# An antibody Fv against the BppU N-terminal domain

The site on this bacterial BppU N-terminal domain-containing protein posed a mixed chemical problem. Strand backbone, hydrophobic side chains and an acidic loop lay close together, so a binder had to cover nonpolar surface while replacing the water around any polar groups it buried.

Target sequence: MAVQKNWEVDQNTTFKFQVQYTEDDEVTPIDLTGATAKMQVRDTKGGSKLAFTLTSPLGGITIDGPTGTLSIVITPTQTNKLFYPKSSYDVMVIDSNGNKIKIVEGFMTLSRSVTI

Starting Fv: VH: EVQLVESGGGLVQPGGSLRLSCAASGFSLEYFWMNWVRQAPGKGLEWVGEIKDKANGGTTHYAESVKGRFTISRDDSKNSLYLQMNSLKTEDTAVYYCARGYSDIFRIPRSGKLYHPWGQGTTVTVSS VL: DIVMTQTPLSLSVTPGQPASISCKSSQSLVDSYGNTLLNWVLQKPGQSPQRLIYEVSIRLSGVPDRFSGSGSGTDFTLKISRVEAEDVGVYYCMQDRDGLTFGQGTKLEIK

Co-folded model of the target and the binder:
């Protein structure tokens, strides 16, 4: 169901990415008008500690509904909350009909900052 | 499903020309950089060249061994990739594959299944 | 050009035993978006190449979970936890950050 995608993230930096939800042709957008999204990042040691949450539309996730595109921005303050080499994440979408869909999941691998 | 099919291979004399085609189905070629890769008999895989998607300028880049002799083009309206090979040498004898390459945005198909297709190849033999 | 160096160049493995293949790149394979563009490709005898793993560790659809990839930066490893007869062929590491360059290949055979 959810696609696997891993990211390498530099600590204490802005990290941005985009994903597009499509039909199985990998081209035809799925219209996400009226949808909301949530992303959580958790420390993988012990499996439970929340590092941060992103939400649409004003909490770091912007949805372009007609194109099915999610734009995700993680702040330096948030990337500084990552301490272990590897964190887990997923992105949940709630469509206009109330269906919950996990569209993508994976790991964020940390490159630790030397500069304070 | 997601497929790439190469065609146009054959026997040609040194100094001759040949044009290969690659037809994509099950996905739109338009959003991807596309590549040609070849394999000489008994040898490993060798990259031939790439062509970027139109949004990234549609520019081409070639391996040194083929630069100036080979030209990659694409026709996104026909979902097809082409390799024009001129001034062919015996060293160009190989199976030629097209391969889907880089794309700027990570696309998530509804099924959650990703395929990174390679074609089955088309054989080019350059021999007198 | 990014040079990919692969070791070993051949393996002969008893069925059910593990196998491990190492790959080194001459440059970082991390792009400006945080993707690590290292792939593993298998070519079975008489067949076209097929991609097994993309972005270091992610198996493509239909690839058995006995295949695992790991690594970071410039050093990468493919492991097969229990080799089966259908796993014979030539394994290539491949980068797709700048063109498509391949390691020399590792031929896997059954003892």
């Amino acid at each position: 169901m959810a696609v696997q995608k891993n990211w390498e993230v530099d600590q204490n930096t802005t990290f941005k990415f985009q994903v597009q939800y499509t039909e199985d042709d990998e081209v035809t957008p799925i219209d996400l008008t009226g949808a909301t999204a949530k992303m959580q990042v958790r420390d993988t040691k012990g499996g439970s500690k929340l590092a941060f949450t992103l939400t649409s539309p004003l909490g770091g996730i912007t949805i372009d509904g007609p194109t099915g595109t999610l734009s995700i921005v993680i702040t330096p303050t948030q990337t500084n909350k990552l301490f272990y080499p590897k964190s887990s994440y997923d992105v949940m979408v709630i469509d206009s009909n109330g269906n919950k869909i996990k569209i993508v999941e994976g790991f964020m691998t940390l490159s630790r900052s030397v500069t304070i | 499903e997601v497929q790439l099919v190469e065609s146009g291979g054959g026997l040609v004399q040194p100094g001759g020309s040949l044009r290969l085609s690659c037809a994509a189905s099950g996905f739109s070629l338009e959003y991807f950089w596309m590549n040609w890769v070849r394999q000489a008999p008994g040898k490993g895989l060798e990259w031939v060249g790439e062509i970027k998607d139109k949004a990234n300028g549609g520019t081409t880049h070639y391996a040194e061994s083929v630069k100036g002799r080979f030209t990659i083009s694409r026709d996104d309206s026909k979902n097809s990739l082409y390799l024009q090979m001129n001034s062919l040498k015996t060293e160009d004898t190989a199976v030629y594959y097209c391969a889907r390459g880089y794309s700027d945005i990570f696309r998530i198909p509804r099924s959650g299944k990703l395929y990174h297709p390679w074609g089955q190849g088309t054989t080019v033999t350059v021999s007198s | 050009d990014i040079v990919m160096t692969q070791t070993p160049l051949s393996l002969s493995v008893t069925p059910g035993q593990p196998a491990s293949i190492s790959c080194k790149s001459s440059q970082s394979l991390v792009d400006s978006y945080g993707n690590t563009l290292l792939n593993w490709v298998l070519q079975k005898p008489g067949q076209s190449p097929q991609r097994l793993i993309y972005e270091v560790s992610i198996r493509l659809s239909g690839v058995p979970d006995r295949f695992s990839g790991s690594g970071s930066g410039t050093d990468f490893t493919l492991k097969i936890s229990r080799v089966e007869a259908e796993d014979v062929g030539v394994y290539y590491c491949m980068q797709d950050r700048d063109g498509l360059t391949f390691g020399q290949g590792t031929k896997l055979e059954i003892k």

All structures and binding effects here were computed, and none was tested experimentally. Numbering is sequential along each chain. Binder residues are labelled heavy or light, and unlabelled residues belong to the target. Each mutant was made from, and compared with, the current lead, initially the starting Fv.

## The target's N-terminal segment and E26

Light N35D in CDR-L1, with light Y54L in the framework, ranked lower and was dropped. The aspartate turned a hydrogen bond to K5 into a salt bridge, but leucine lost the tyrosine's hydrogen bond to the Q4 backbone. Light E55 also stopped packing against K5, and light I58 against Q4. These losses may have outweighed the new charge pair, although neither substitution was tested alone.

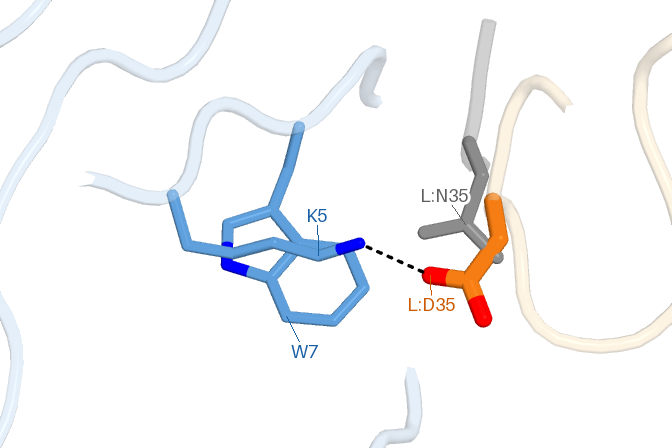
Light N35D beside target K5 and W7, with the old side chain gray, the new one orange and target residues blue. In every panel, a dashed line is a polar contact in that particular model; the text follows the consensus of the predictions, so the two can differ.

Heavy L114K and Y115K, both in CDR-H3, were together predicted to be beneficial and were carried forward. Heavy K114 preserved leucine's contact with V3 and added a salt bridge to E26. Heavy K115 made a backbone hydrogen bond with E26, which the tyrosine had only grazed. Lysine's hydrocarbon stem and charged tip plausibly suited a spot where valine adjoined glutamate, but the credit belonged to the pair.

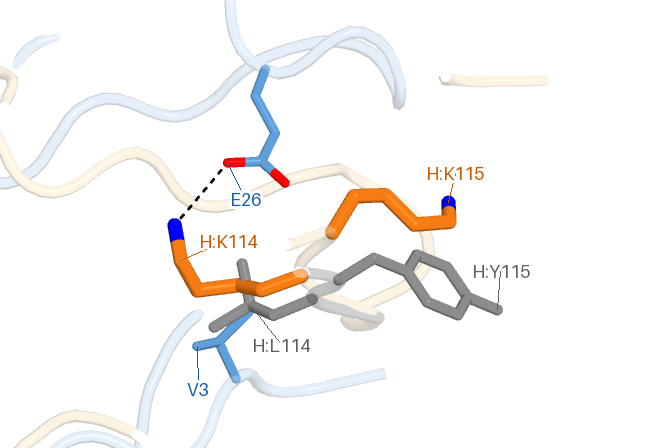
Heavy L114K and Y115K with target V3 and E26.

Light N35T ranked higher and became part of the current lead. Threonine hydrogen-bonded to K5 as asparagine had, and also packed against it, perhaps helped by its methyl group. Elsewhere, heavy R110 gained packing with Y21 and E23, and light V30 with E8, while heavy I105 lost contact with V19 and light S57 its hydrogen bond to N6.

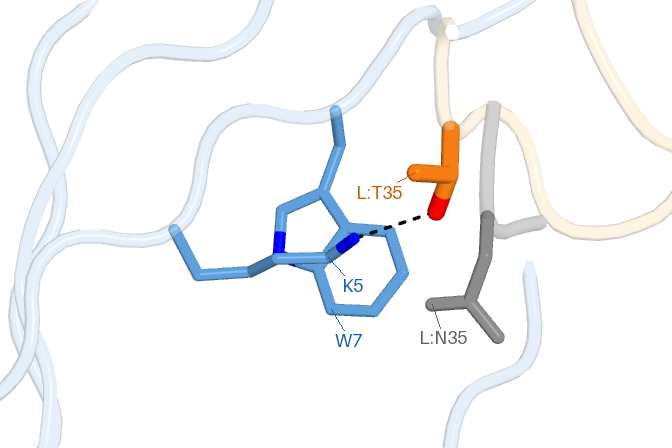
Light N35T with target K5 and W7.

## The acidic loop and the strand before it

Heavy F27H in CDR-H1 was predicted to be neutral and was not adopted. Both rings merely brushed D25, so the more polar histidine apparently found little to engage.

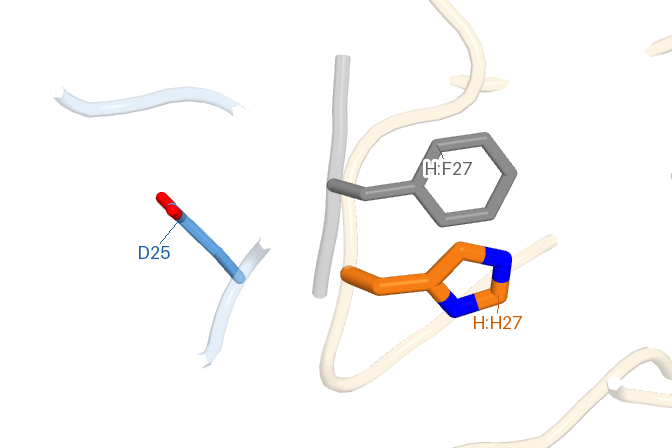
Heavy F27H near target D25.

Pairing heavy S111N in CDR-H3 with light S57D in CDR-L2 left the ranking about the same, and the current lead stood. Asparagine reproduced serine's hydrogen bonds with D24 and added packing, but heavy R110 lost its backbone hydrogen bond to that residue. Light position 57 stayed at the fringe of N6. The small gain and loss may have cancelled.

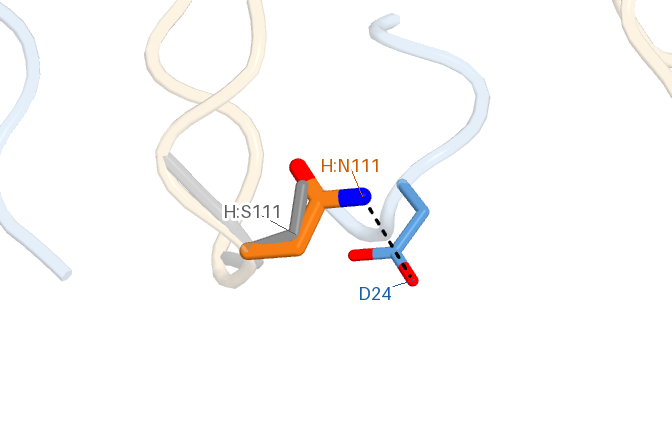
Heavy S111N beside target D24.

The CDR-H3 mutant heavy R107N was expected to be a much weaker binder and was discarded. Arginine had hydrogen-bonded to Q20 and the E26 backbone while lying against T22 and E26. Asparagine retained only the E26 packing, and the salt bridge from heavy K114 to E26 was among the losses elsewhere. The shorter side chain probably could not span strand and loop together.

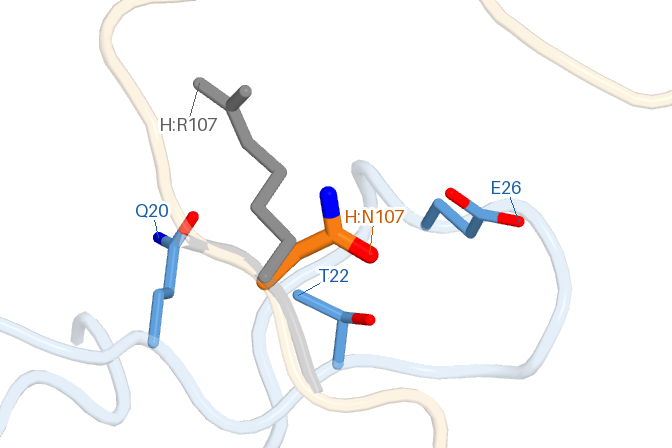
Heavy R107N with target Q20, T22 and E26.

Heavy D104N with heavy F106D, in the same CDR, ranked far lower and was rejected. Heavy position 104 had no lasting target contact in either form. The phenylalanine had rested against V3, K5 and V19. Aspartate kept the backbone pairing with Q20 and formed a salt bridge to K5, but abandoned both valines. Heavy I108 also lost V104, and heavy K114 its salt bridge. Lost hydrophobic burial was the likeliest cause, though the substitutions were not separated.

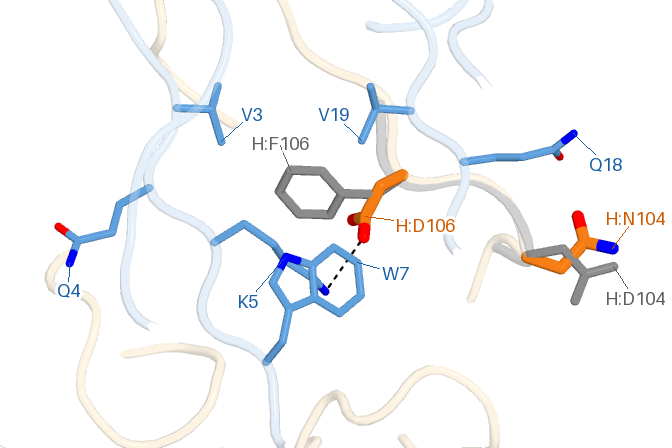
Heavy F106D and D104N with target residues including V3, K5 and V19.

A deleterious effect was predicted for heavy F32L in CDR-H1 combined with heavy K114Y, so neither was kept. Leucine gave up the phenylalanine's contact with V27. Tyrosine lay against V3 and E26 but could not replace the salt bridge, and heavy K115 lost its backbone hydrogen bond with E26. Either the reduced packing or the missing charge could have been responsible.

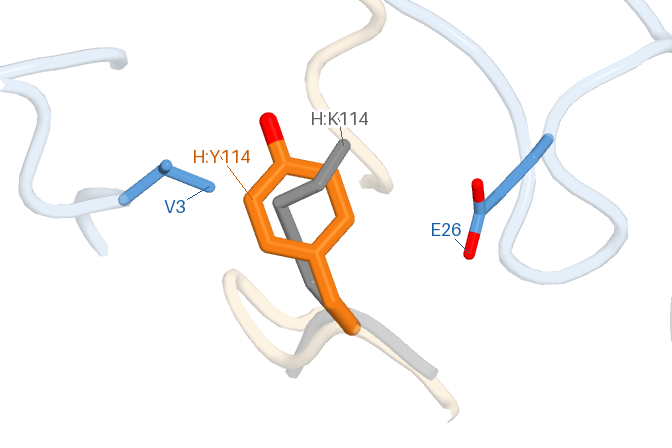
Heavy K114Y with target V3 and E26.

Heavy R110L in CDR-H3 ranked about level with the current lead, which kept its arginine. Leucine gave up the E23 contacts, including a salt bridge, yet preserved packing with Y21 and I30 and backbone hydrogen bonds with T22 and D24. This suggested that backbone and nonpolar bulk mattered more here than charge.

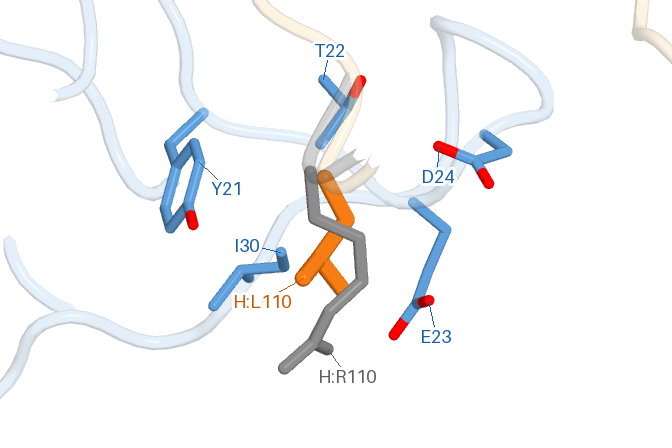
Heavy R110L with target Y21, T22, E23, D24 and I30.

## CDR-L1 and the strand around E8

Light G34H and L37R gave a mutant expected to be a stronger binder, and it became the current lead. Histidine retained glycine's backbone pairing with E8, added a hydrogen bond to the E8 backbone, and packed against E8 and F15. Light position 37 had no persistent target contact before or after. Heavy I105 regained V19, while light T35 lost its K5 packing. Filling the space beside F15 plausibly helped, but an indirect contribution from the arginine could not be excluded.

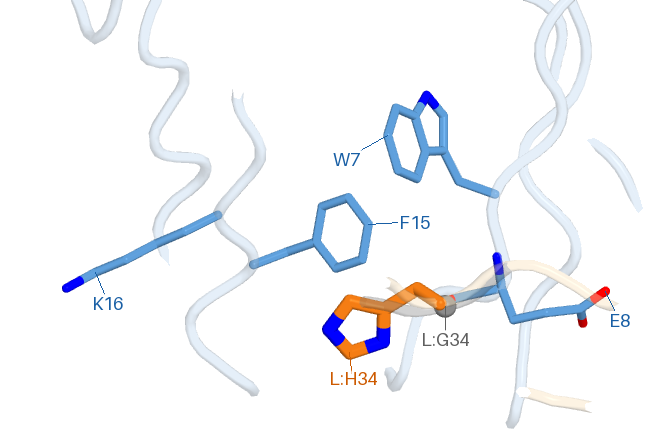
Light G34H with target W7, E8, F15 and K16.

Heavy S111Y plus light H34V was predicted to be strongly deleterious and was set aside. Tyrosine touched D24 without either of serine's hydrogen bonds, and heavy R110 lost its backbone bond there too. Valine still contacted E8 and F15 but no longer hydrogen-bonded to E8. Packing seemed a poor replacement for these polar links, although the damage could not be assigned to one site.

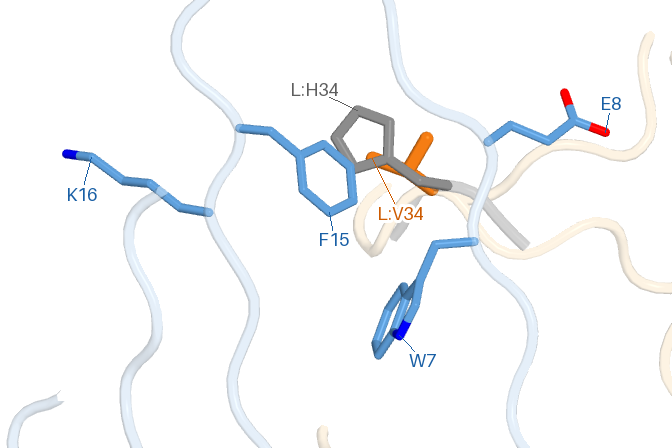
Light H34V with target W7, E8, F15 and K16.

Light V30A made no clear difference to the ranking and was not retained. Valine had packed against E8, whereas alanine scarcely reached it, implying that this contact contributed little.

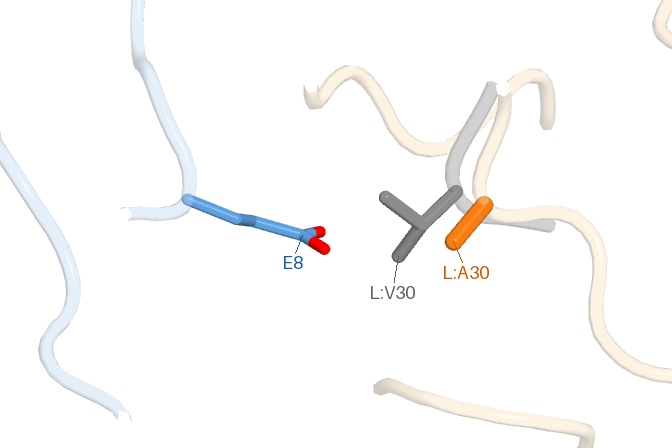
Light V30A beside target E8.

## The heavy-chain periphery

Heavy F27R ranked lower, so phenylalanine stayed. Arginine exchanged a glancing contact with D25 for a hydrogen bond to T28. Meanwhile, heavy F32 lost its packing with V27, heavy I105 its packing with Q20, and heavy R107 its bond to the E26 backbone. Since histidine had been tolerated, the long, charged side chain may have shifted the pose in a way that a ring did not.

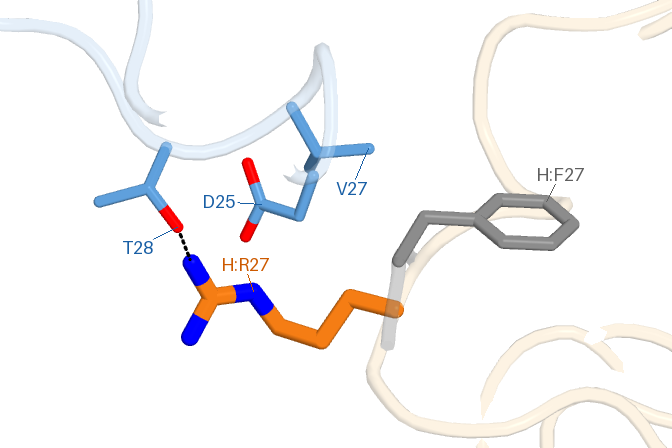
Heavy F27R with target D25, V27 and T28, the old binder superimposed on the new pose.

Heavy H116Y in CDR-H3 was predicted to be beneficial and joined the current lead. Neither residue held a contact with the target. Elsewhere, heavy K114 gained packing with E26 and light Y54 a hydrogen bond to the Q4 backbone, while light H34 lost its extra bond to the E8 backbone. An effect on loop shape was possible, but the contacts did not clearly explain the gain.

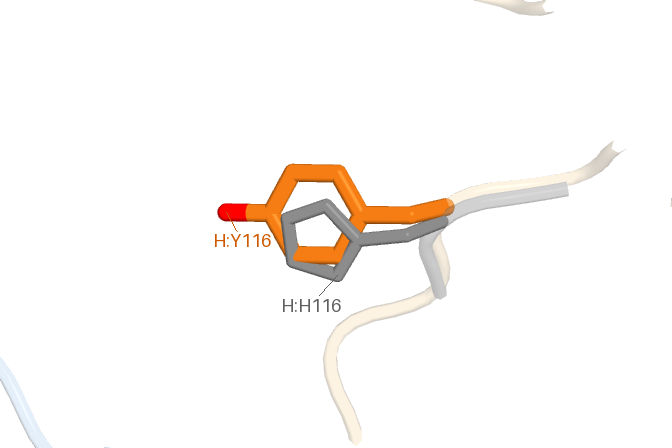
Heavy H116Y, with no target residue close enough to be drawn.

For heavy Y102P, also in CDR-H3, the prediction was neutral, and tyrosine remained. Neither side chain engaged the target consistently, and the loop apparently accommodated proline's restricted backbone.

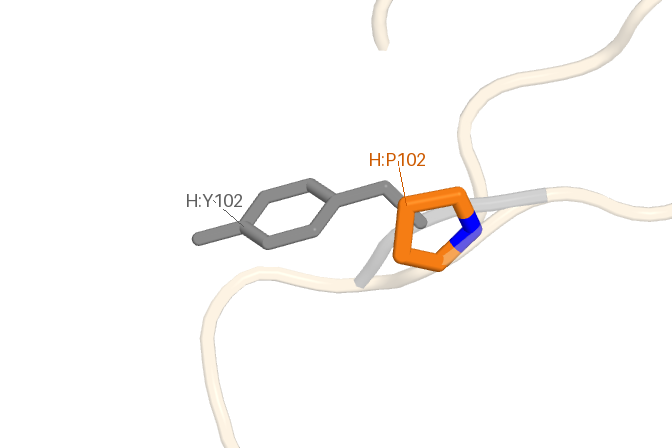
Heavy Y102P, with no target residue within drawing range.

## The whole interface

The best design carried heavy L114K, Y115K and H116Y with light G34H, N35T and L37R. It ranked far higher than the starting Fv, and its interface was predicted with confidence.

Final Fv: VH: EVQLVESGGGLVQPGGSLRLSCAASGFSLEYFWMNWVRQAPGKGLEWVGEIKDKANGGTTHYAESVKGRFTISRDDSKNSLYLQMNSLKTEDTAVYYCARGYSDIFRIPRSGKKKYPWGQGTTVTVSS VL: DIVMTQTPLSLSVTPGQPASISCKSSQSLVDSYHTTRLNWVLQKPGQSPQRLIYEVSIRLSGVPDRFSGSGSGTDFTLKISRVEAEDVGVYYCMQDRDGLTFGQGTKLEIK

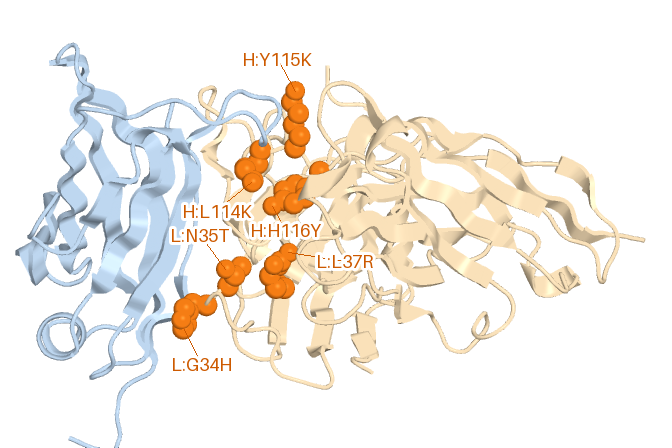
The final complex, with the target pale blue, the binder pale orange and side chains that differ from the start as orange spheres.

The predictions favored a CDR-H3 whose backbone paired with Q20 and T22 through heavy positions 106, 108 and 110. Hydrophobic heavy F106 and I108 covered V3 and V19, although the isoleucine was never varied. Heavy 107 favored arginine's reach, whereas heavy 110 accepted leucine. At the acidic loop, the preferred designs had a small hydrogen-bonding residue at heavy 111 and the lysine pair at heavy 114 and 115. Away from direct contact, tyrosine was preferred at heavy 116.

On the light chain, the models favored threonine at 35 beside K5, and histidine at 34 beside E8 and F15, introduced together with arginine at 37. They argued against shortening heavy R107 or placing arginine at heavy 27. Less directly, the double mutants warned against charging heavy 106, removing the charge at heavy 114, or trading hydrogen bonds with D24 and E8 for packing alone.